A binder for this site on a Microbacteriaceae purine catabolism PurC-like domain-containing protein faces a mixed chemical problem. Aromatic and aliphatic side chains lie beside serines, charged groups and exposed backbone, so the binder must cover nonpolar surface without leaving polar groups short of partners. All structures and binding outcomes described here are computational predictions, not measurements.

Target sequence: MEAPMPATLSQLLAHPEFGLSAITPATVGDRDAPLSWAHSSELADPTPFLSPGQILLVTRVPEDVEPYVARLVTHGIAGLGFGTEVVCDGPPEALVEACTRGGLALFAVPYRTPFIAIARFVADRVAADAYARNI

Starting design, a 72-residue minibinder: SEEERRRMAYSIARLLAQGAKYRANESGGEAREFYEEAEKKARAMADKVVRGEKLTEEEIELALKYLPILAQ

Predicted starting complex, target first:
């Protein structure tokens, strides 16, 4: 009888162990849309490897952020997480502006939170949801 | 589907590479060398997938070895 809660960006951002911080305002994107996977890529155009409902985790972005963000939005990416390899580096201001304008939720991933831990969290929630549907 | 498996292989390889880099940065000595090698191998796997090449059984086994170590 119980429908599991799907994994969402809201759930991920609220998870205390990850220390994630929203950068774009809560009105940017849809934080309650279900997530299907968490992906990481350094490609200038990662969309051949992405599917709608995924989040993308990166430590750097192409210099020309506008077309990059536009491709992610068009592809249905639910959010972009920016991590650093060193303490105190945030995403470029141009990326923040492009995400805000383009409607792509942007969040910071602290140095101590490995991307694979985030991906496991999302995958576990997706698997739990799939199991409940089979009951 | 084969396309979904290819996308998944790329995703896992990239996550392993980043996770290994993170662990190497926290480590010294032999542990650091292990993680630096793991990052290098994971990046090579990701590059193969981008080129349309299939991973060997040995590469798949290596990724499966790295997953529990790096996902902690």
């Amino acid at each position: 009888m119980e429908a599991p809660m799907p994994a969402t960006l809201s759930q991920l951002l609220a998870h205390p162990e990850f220390g994630l911080s929203a950068i774009t305002p809560a009105t940017v994107g849809d934080r309650d849309a279900p997530l299907s996977w968490a992906h990481s890529s350094e490609l200038a155009d990662p969309t051949p490897f992405l599917s709608p409902g995924q989040i993308l985790l990166v430590t750097r972005v192409p210099e020309d952020v506008e077309p990059y963000v536009a491709r992610l939005v068009t592809h249905g990416i639910a959010g972009l997480g920016f991590g650093t390899e060193v303490v105190c580096d945030g995403p470029p201001e141009a990326l923040v502006e492009a995400c805000t304008r383009g409607g792509l939720a942007l969040f910071a991933v602290p140095y101590r939170t490995p991307f694979i831990a985030i991906a496991r969290f999302v995958a576990d929630r997706v698997a739990a949801d799939a199991y409940a549907r089979n009951i | 589907s084969e396309e979904e498996r290819r996308r998944m292989a790329y995703s896992i390889a990239r996550l392993l590479a980043q996770g290994a880099k993170y662990r190497a940065n926290e480590s010294g000595g032999e542990a650091r060398e292990f993680y630096e090698e793991a990052e290098k191998k994971a990046r090579a796997m990701a590059d193969k997938v981008v080129r349309g090449e299939k991973l060997t059984e040995e590469e798949i086994e290596l990724a499966l070895k790295y997953l529990p170590i790096l996902a902690q």

The binder's first helix supplies most of the starting contacts. It runs from the target's Pro48 and Phe49, across the strand carrying His39 to Ser41, to the region from Tyr111 to Ala119. The second and third helices contribute Val50 and Ala71. Every mutation is in the binder, and each variant is made from, and compared with, the best design so far.

## Variant 1: L16Y+Q18R+K21D

The binder's Leu16 grazes the target's Ile116, Gln18 rests against Phe115 and hydrogen bonds to its backbone, and Lys21 forms a salt bridge with Glu85. The predicted outcome is a large loss of affinity. No reliable binding mode emerges. Placing an aspartate near the target's Glu85 could turn attraction into repulsion, although any of the three mutations may be responsible.

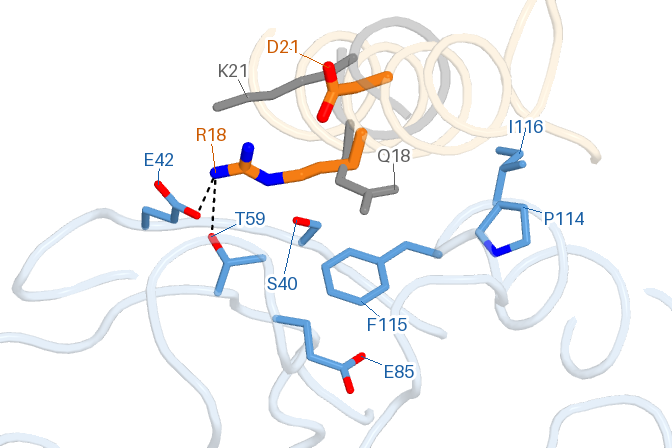
Q18R and K21D near the target's Glu85 and Phe115, with old side chains in gray, new ones in orange and target residues in blue. The close-ups each come from a single predicted structure, whose polar contacts are dashed; only those that persist from model to model count as bonds in the text.

## Variant 2: L15Q

The binder's Leu15 sits against the target's Phe115, Ile116 and Ala119. For predicted binding, L15Q is very harmful. The complex can no longer be modelled with confidence, probably because an amide gives up its water on entering this nonpolar patch and gains little in return.

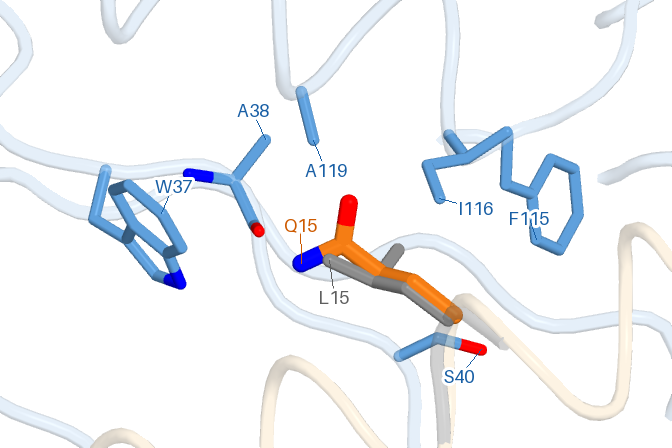
L15Q, overlaid on the earlier design's pose, with the target's Phe115, Ile116 and Ala119.

## Variant 3: Y10N+Q18M

The binder's Tyr10 touches the target's His39, Ser41, Leu43 and Phe49 and hydrogen bonds to Ser41, while Gln18 bonds to the Phe115 backbone. With Y10N+Q18M in place, predicted binding is far weaker than for the starting design. The binder's placement becomes uncertain. Asparagine lacks the ring's breadth and methionine lacks the amide, so either loss could matter.

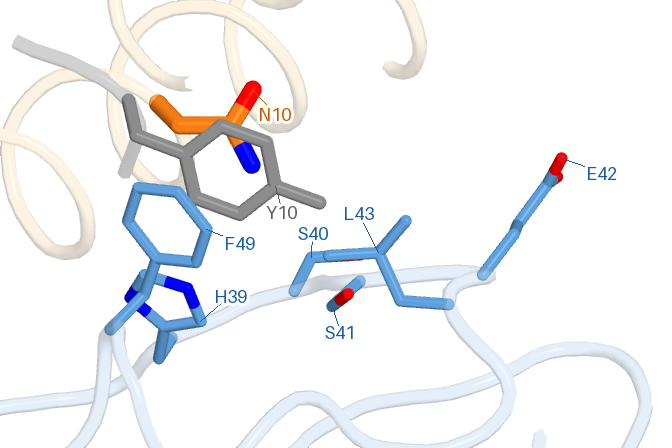
Y10N, overlaid on the earlier design's pose, with the target's His39, Ser41, Leu43 and Phe49.

## Variant 4: A71L

Ala71, on the binder's third helix, touches the target's Ile116. The prediction for A71L is a gain of affinity. Leucine keeps that contact and also reaches the target's Arg120, presumably burying more nonpolar surface than a methyl group can. A71L is carried forward.

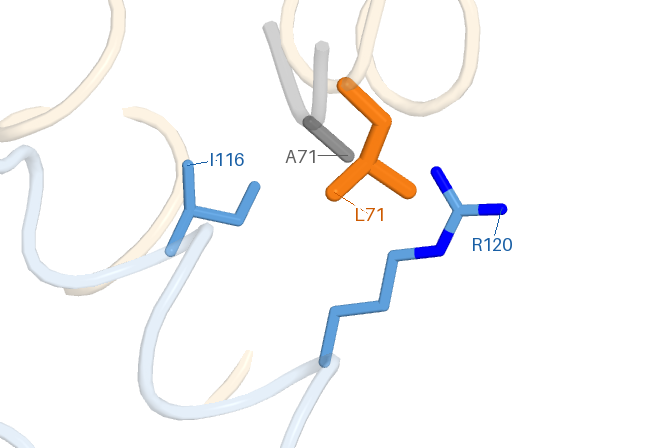
A71L beside the target's Ile116 and Arg120.

## Variant 5: R6M

Arg6, early in the binder's first helix, lies against the target's Phe49. R6M is predicted to harm binding. Methionine makes no persistent contact with the target, which suggests that arginine's length, or its cation's attraction to an aromatic ring, is useful here.

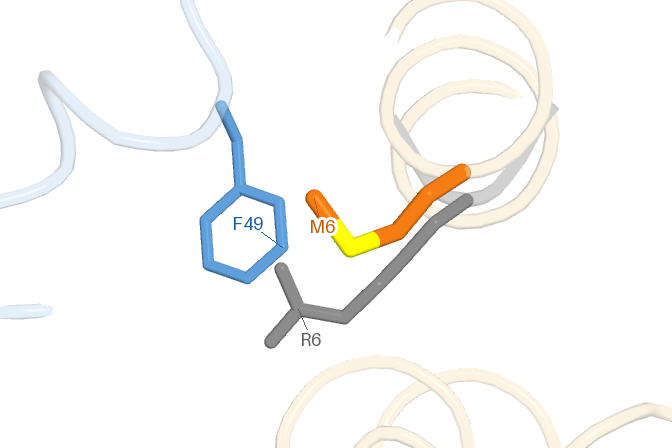
R6M beside the target's Phe49.

## Variant 6: R7V+R14H+Q18W

The binder's Arg7 leans on the target's Phe49 and hydrogen bonds to the Pro48 backbone; Arg14 touches Ser40, and Gln18 bonds to the Phe115 backbone. With these three mutations, the target is predicted to be engaged far less well than by the best design so far. No dependable pose is found. Both donors to the target's backbone are replaced at once, a plausible but untested cause.

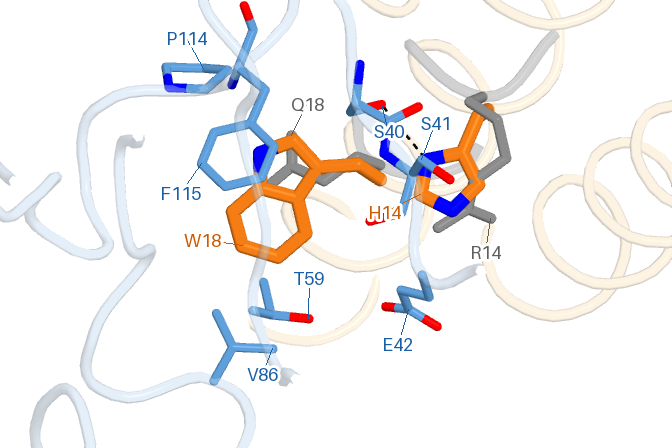
Q18W and R14H among the target's Ser40, Glu42, Pro114 and Phe115.

## Variant 7: R7Y+Q18H

The binder's Arg7 and Gln18, which bond to the backbone of the target's Pro48 and Phe115 respectively, both become aromatic. The computed outcome is a large loss of affinity, with no well-defined complex. Rigid rings may be unable to aim their donors as flexible chains do, but this pair does not show which position is sensitive.

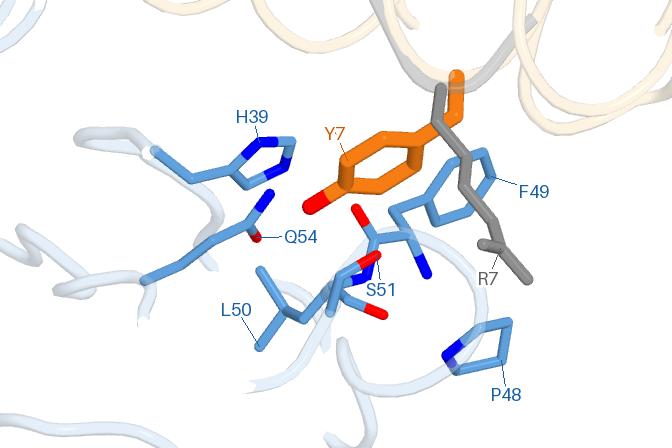
R7Y, overlaid on the earlier design's pose, with the target's Pro48, Phe49, Leu50 and Ser51.

## Variant 8: R7Y

Here only the binder's Arg7 changes, at its contact with the target's Pro48 and Phe49. R7Y alone is very harmful to predicted binding, and the pose is again uncertain. This mutation is therefore enough to account for the previous result, leaving Q18H unresolved. The position seems to suit a slender, flexible cation better than a ring.

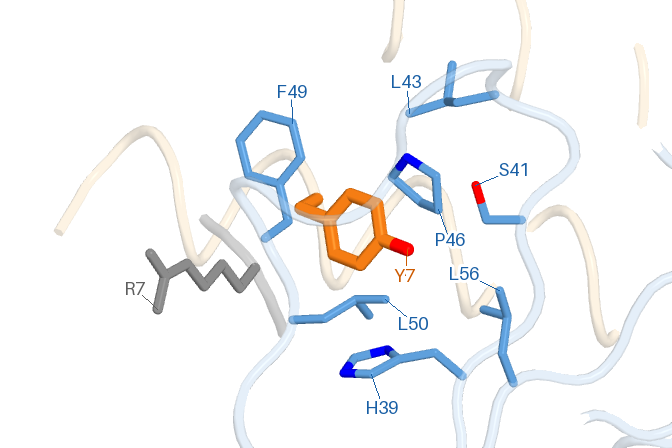
R7Y with the target's His39, Leu43, Phe49 and Leu50.

## Variant 9: E3Q+N25Q+L71M

The binder's Glu3 and Asn25 only brush the target's Pro48 and Tyr111, whereas Leu71 meets Ile116 and Arg120. With E3Q+N25Q+L71M in place, modelled binding is weaker than for the best design so far. The binder's Gln3 and Met71 keep the same partners, and Gln25 loses its marginal contact. Such small differences do not clearly explain the decline.

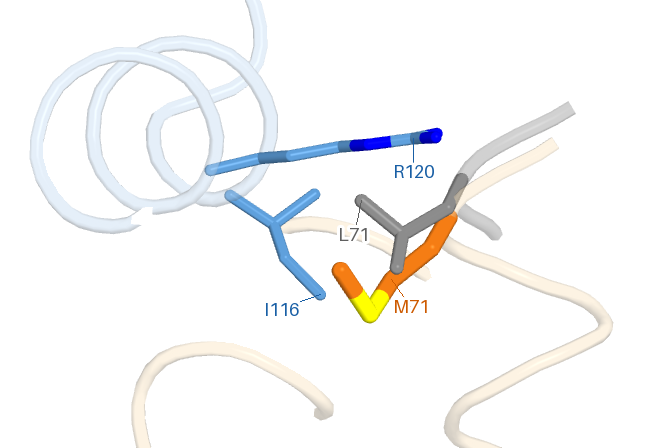
L71M beside the target's Ile116 and Arg120.

## Variant 10: Y10A

The binder's Tyr10 spans the target's His39, Leu43 and Phe49 and hydrogen bonds to Ser41. The predicted result of Y10A is a large loss of affinity. No convincing complex remains. Alanine is a good helix former, so the likely cause is removal of the ring and hydroxyl, whose separate contributions are unknown.

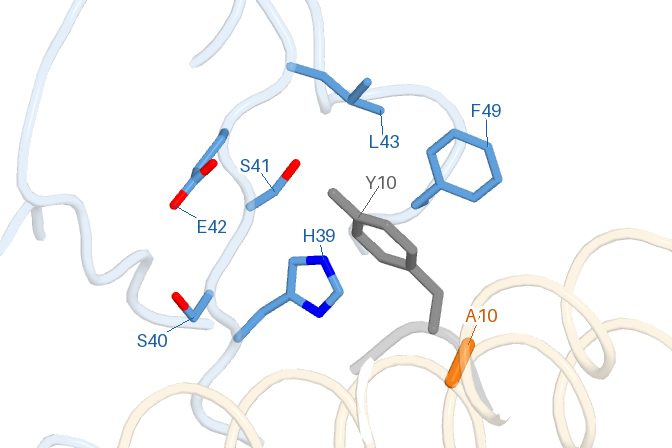
Y10A with the target's His39, Ser41, Leu43 and Phe49.

## Variant 11: R7L+Y22E+V50D

The binder's Arg7 and Val50 both touch the target's Phe49, and Arg7 bonds to the Pro48 backbone. Tyr22 covers Arg112 and Pro114 and bonds to the Arg112 backbone. For binding, the combination is predicted to be very harmful, and no pose is trustworthy. Losing a donor and bringing two carboxylates to packing positions are all plausible costs.

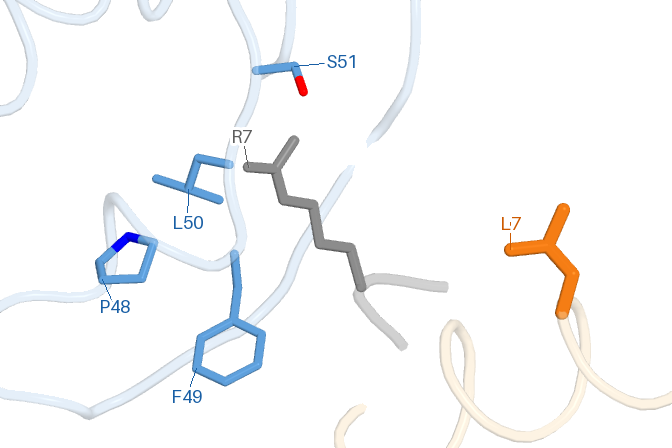
R7L, overlaid on the earlier design's pose, with the target's Pro48, Phe49 and Leu50.

## Variant 12: Y10K+Y22E

The binder's Tyr10 lies across the target's His39, Ser41, Leu43 and Phe49, and Tyr22 against Arg112 and Pro114. With Y10K+Y22E in place, predicted engagement falls far below that of the best design so far. The binding mode is unresolved. Given the result for Y10A, losing Tyr10 may suffice, so Y22E cannot be judged separately.

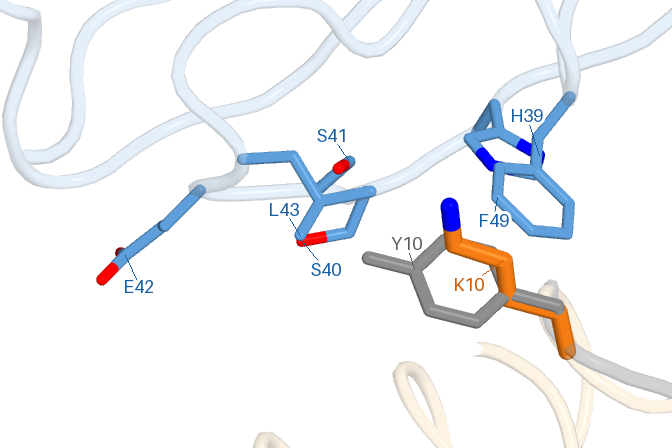
Y10K, overlaid on the earlier design's pose, with the target's His39, Ser41, Leu43 and Phe49.

## Variant 13: R7K+R14M+A42S

The binder's Arg7 contacts the target's Pro48 backbone and Phe49, Arg14 touches Ser40, and Ala42, on the second helix, has no lasting target contact. The predicted outcome is a large gain of affinity.

The binder's Lys7 stays against the target's Phe49 but bonds to the Leu50 backbone, Met14 lies against Glu42, and Ser42 remains off the interface. Lysine preserves the flexible cation, and methionine may fit more closely along the target, but no mutation can be credited individually. All three are carried forward.

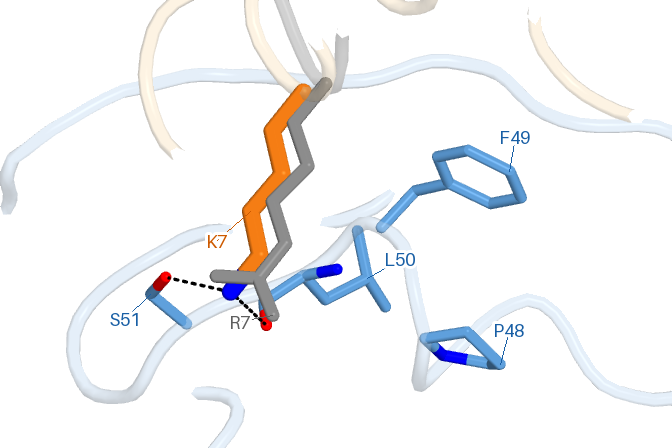
R7K with the target's Pro48, Phe49, Leu50 and Ser51.

## Variant 14: M14Q

The binder's Met14 rests against the target's Glu42. M14Q is computed to be harmful to binding. Glutamine touches the target's Ser40 instead, and the binder's Tyr22 loses its packing against Arg112. Because the two side chains are similar in length, methionine's nonpolar character is the likelier advantage.

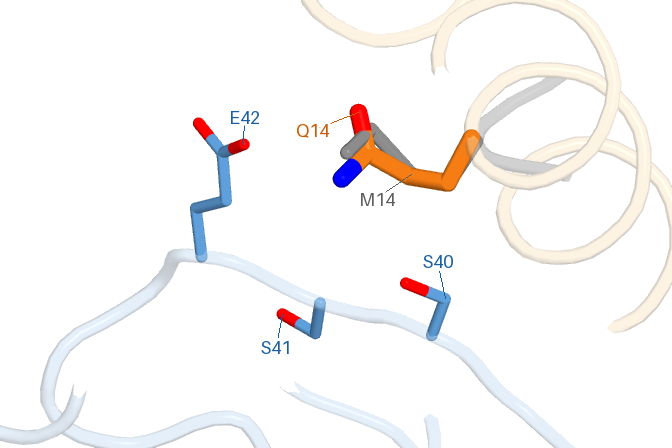
M14Q with the target's Ser40, Ser41 and Glu42.

## Variant 15: L16N

The binder's Leu16 makes only glancing contact with the target's Ile116. With L16N in place, the target is predicted to be engaged about as well as by the best design so far. Asparagine is equally peripheral, and the binder's Leu67 now meets Ile116. Position 16 apparently contributes little directly, and the mutation is not retained.

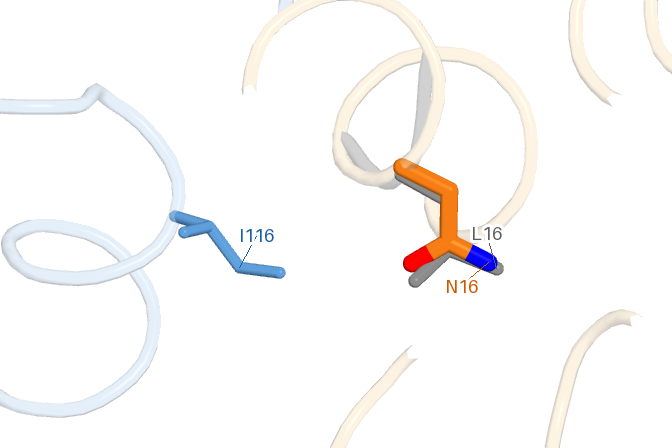
L16N beside the target's Ile116.

## Variant 16: M8I+E37K+L71A

The binder's Met8 lies on the target's Trp37, Glu37 has no regular partner on the target, and Leu71 touches Ile116 and Arg120. The prediction is a loss of affinity. The binder's Ile8 and Lys37 make no sustained target contact. Ala71 keeps Ile116 but trades packing on Arg120 for a backbone hydrogen bond. Reversing A71L probably contributes, as may the lost contact with the target's Trp37.

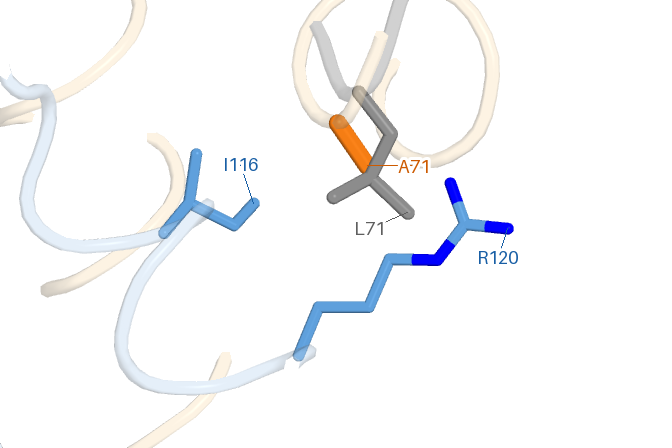
L71A beside the target's Ile116 and Arg120.

## Variant 17: R6W+K7Y

The binder's Arg6 and Lys7 both touch the target's Phe49, with Lys7 also bonded to the Leu50 backbone. For predicted binding, R6W+K7Y is very harmful. Both new rings contact the target's Phe49, and Tyr7 also reaches Trp37 and hydrogen bonds to Gln54. These contacts apparently cannot make up for the lost backbone bond and positive charges, consistent with R7Y, although R6W may share responsibility.

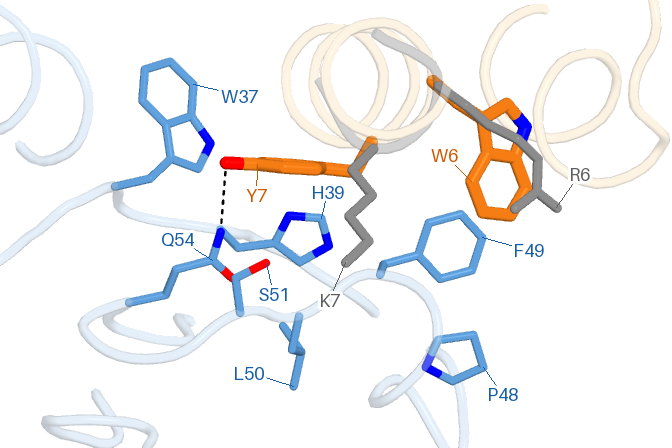
K7Y and R6W with the target's Trp37, Phe49, Leu50 and Gln54.

## Variant 18: A20S+Y22M

The binder's Ala20 has no stable target contact, while Tyr22 lies against the target's Tyr111, Arg112 and Pro114. With A20S+Y22M in place, modelled binding is stronger than for the best design so far. Ser20 stays off the interface, and Met22 contacts the target's Arg112, Thr113 and Pro114. A flexible chain may follow this loop better than a ring, though neither mutation is tested alone. Both are carried forward.

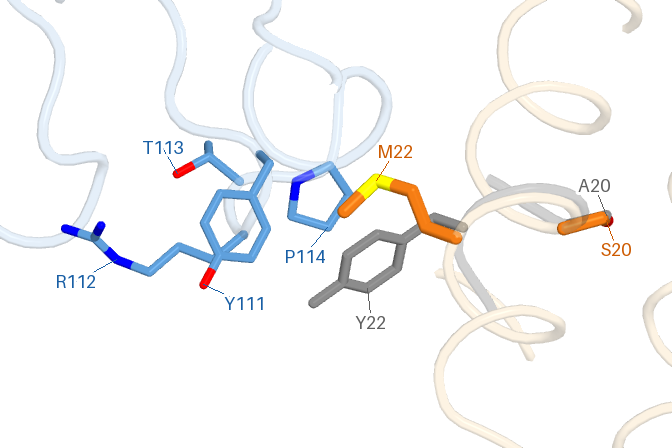
Y22M and A20S near the target's Tyr111, Arg112, Thr113 and Pro114.

## Variant 19: R6K+L15I

The binder's Arg6 touches the target's Phe49, and Leu15 meets Phe115, Ile116 and Ala119. The predicted outcome is a large loss of affinity. Lys6 keeps the Phe49 contact, but Ile15 no longer reaches Ala119. Isoleucine branches closer to the backbone and may fill the patch less well, although R6K could also contribute.

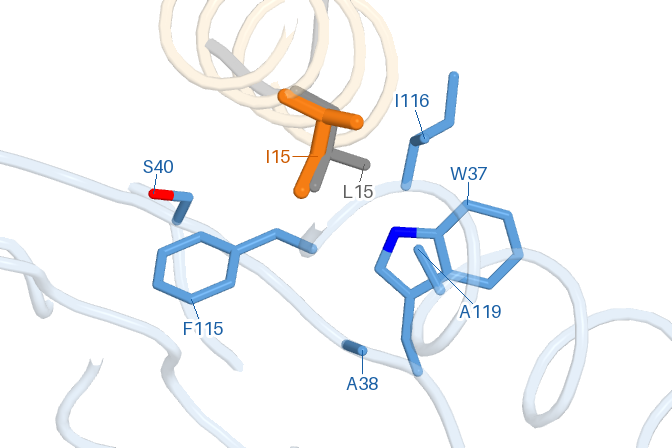
L15I with the target's Phe115, Ile116 and Ala119.

## What the target asks of a binder

The best design overall is variant 18, which carries R7K+R14M+A20S+Y22M+A42S+A71L. Its interface is modelled with confidence, and its predicted binding is far stronger than that of the starting design.

Final design: SEEERRKMAYSIAMLLAQGSKMRANESGGEAREFYEEAEKKSRAMADKVVRGEKLTEEEIELALKYLPILLQ

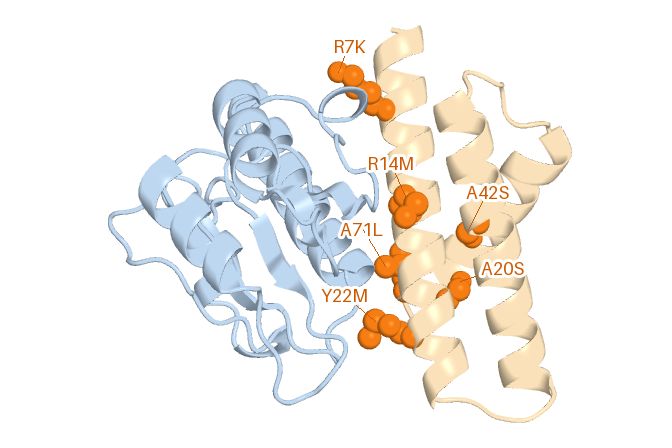
The final complex, with the target in pale blue, the binder in pale orange and side chains that differ from the start as orange spheres.

The predictions favor a first helix anchored by Tyr10, against the target's Ser41, Leu43 and Phe49, and by Leu15, against Phe115, Ile116 and Ala119. Around the target's Phe49 they favor arginine at binder position 6 and, at position 7, a flexible cation that can donate a hydrogen bond to the backbone. Nonpolar chains suit the other packing sites: methionine over glutamine at 14, leucine over alanine at 71 and, less certainly, methionine at 22.

The final binder also places Met8 on the target's Trp37 and Val50 on Phe49. Its Ser11 hydrogen bonds to Trp37 and His39, Gln18 bonds to the Phe115 backbone, and Arg43 forms a salt bridge with Glu42, though none of these five positions is tested alone. Position 16 tolerates asparagine. The predictions argue most strongly against removing the ring at binder position 10, putting a polar side chain at 15, or placing tyrosine at 7.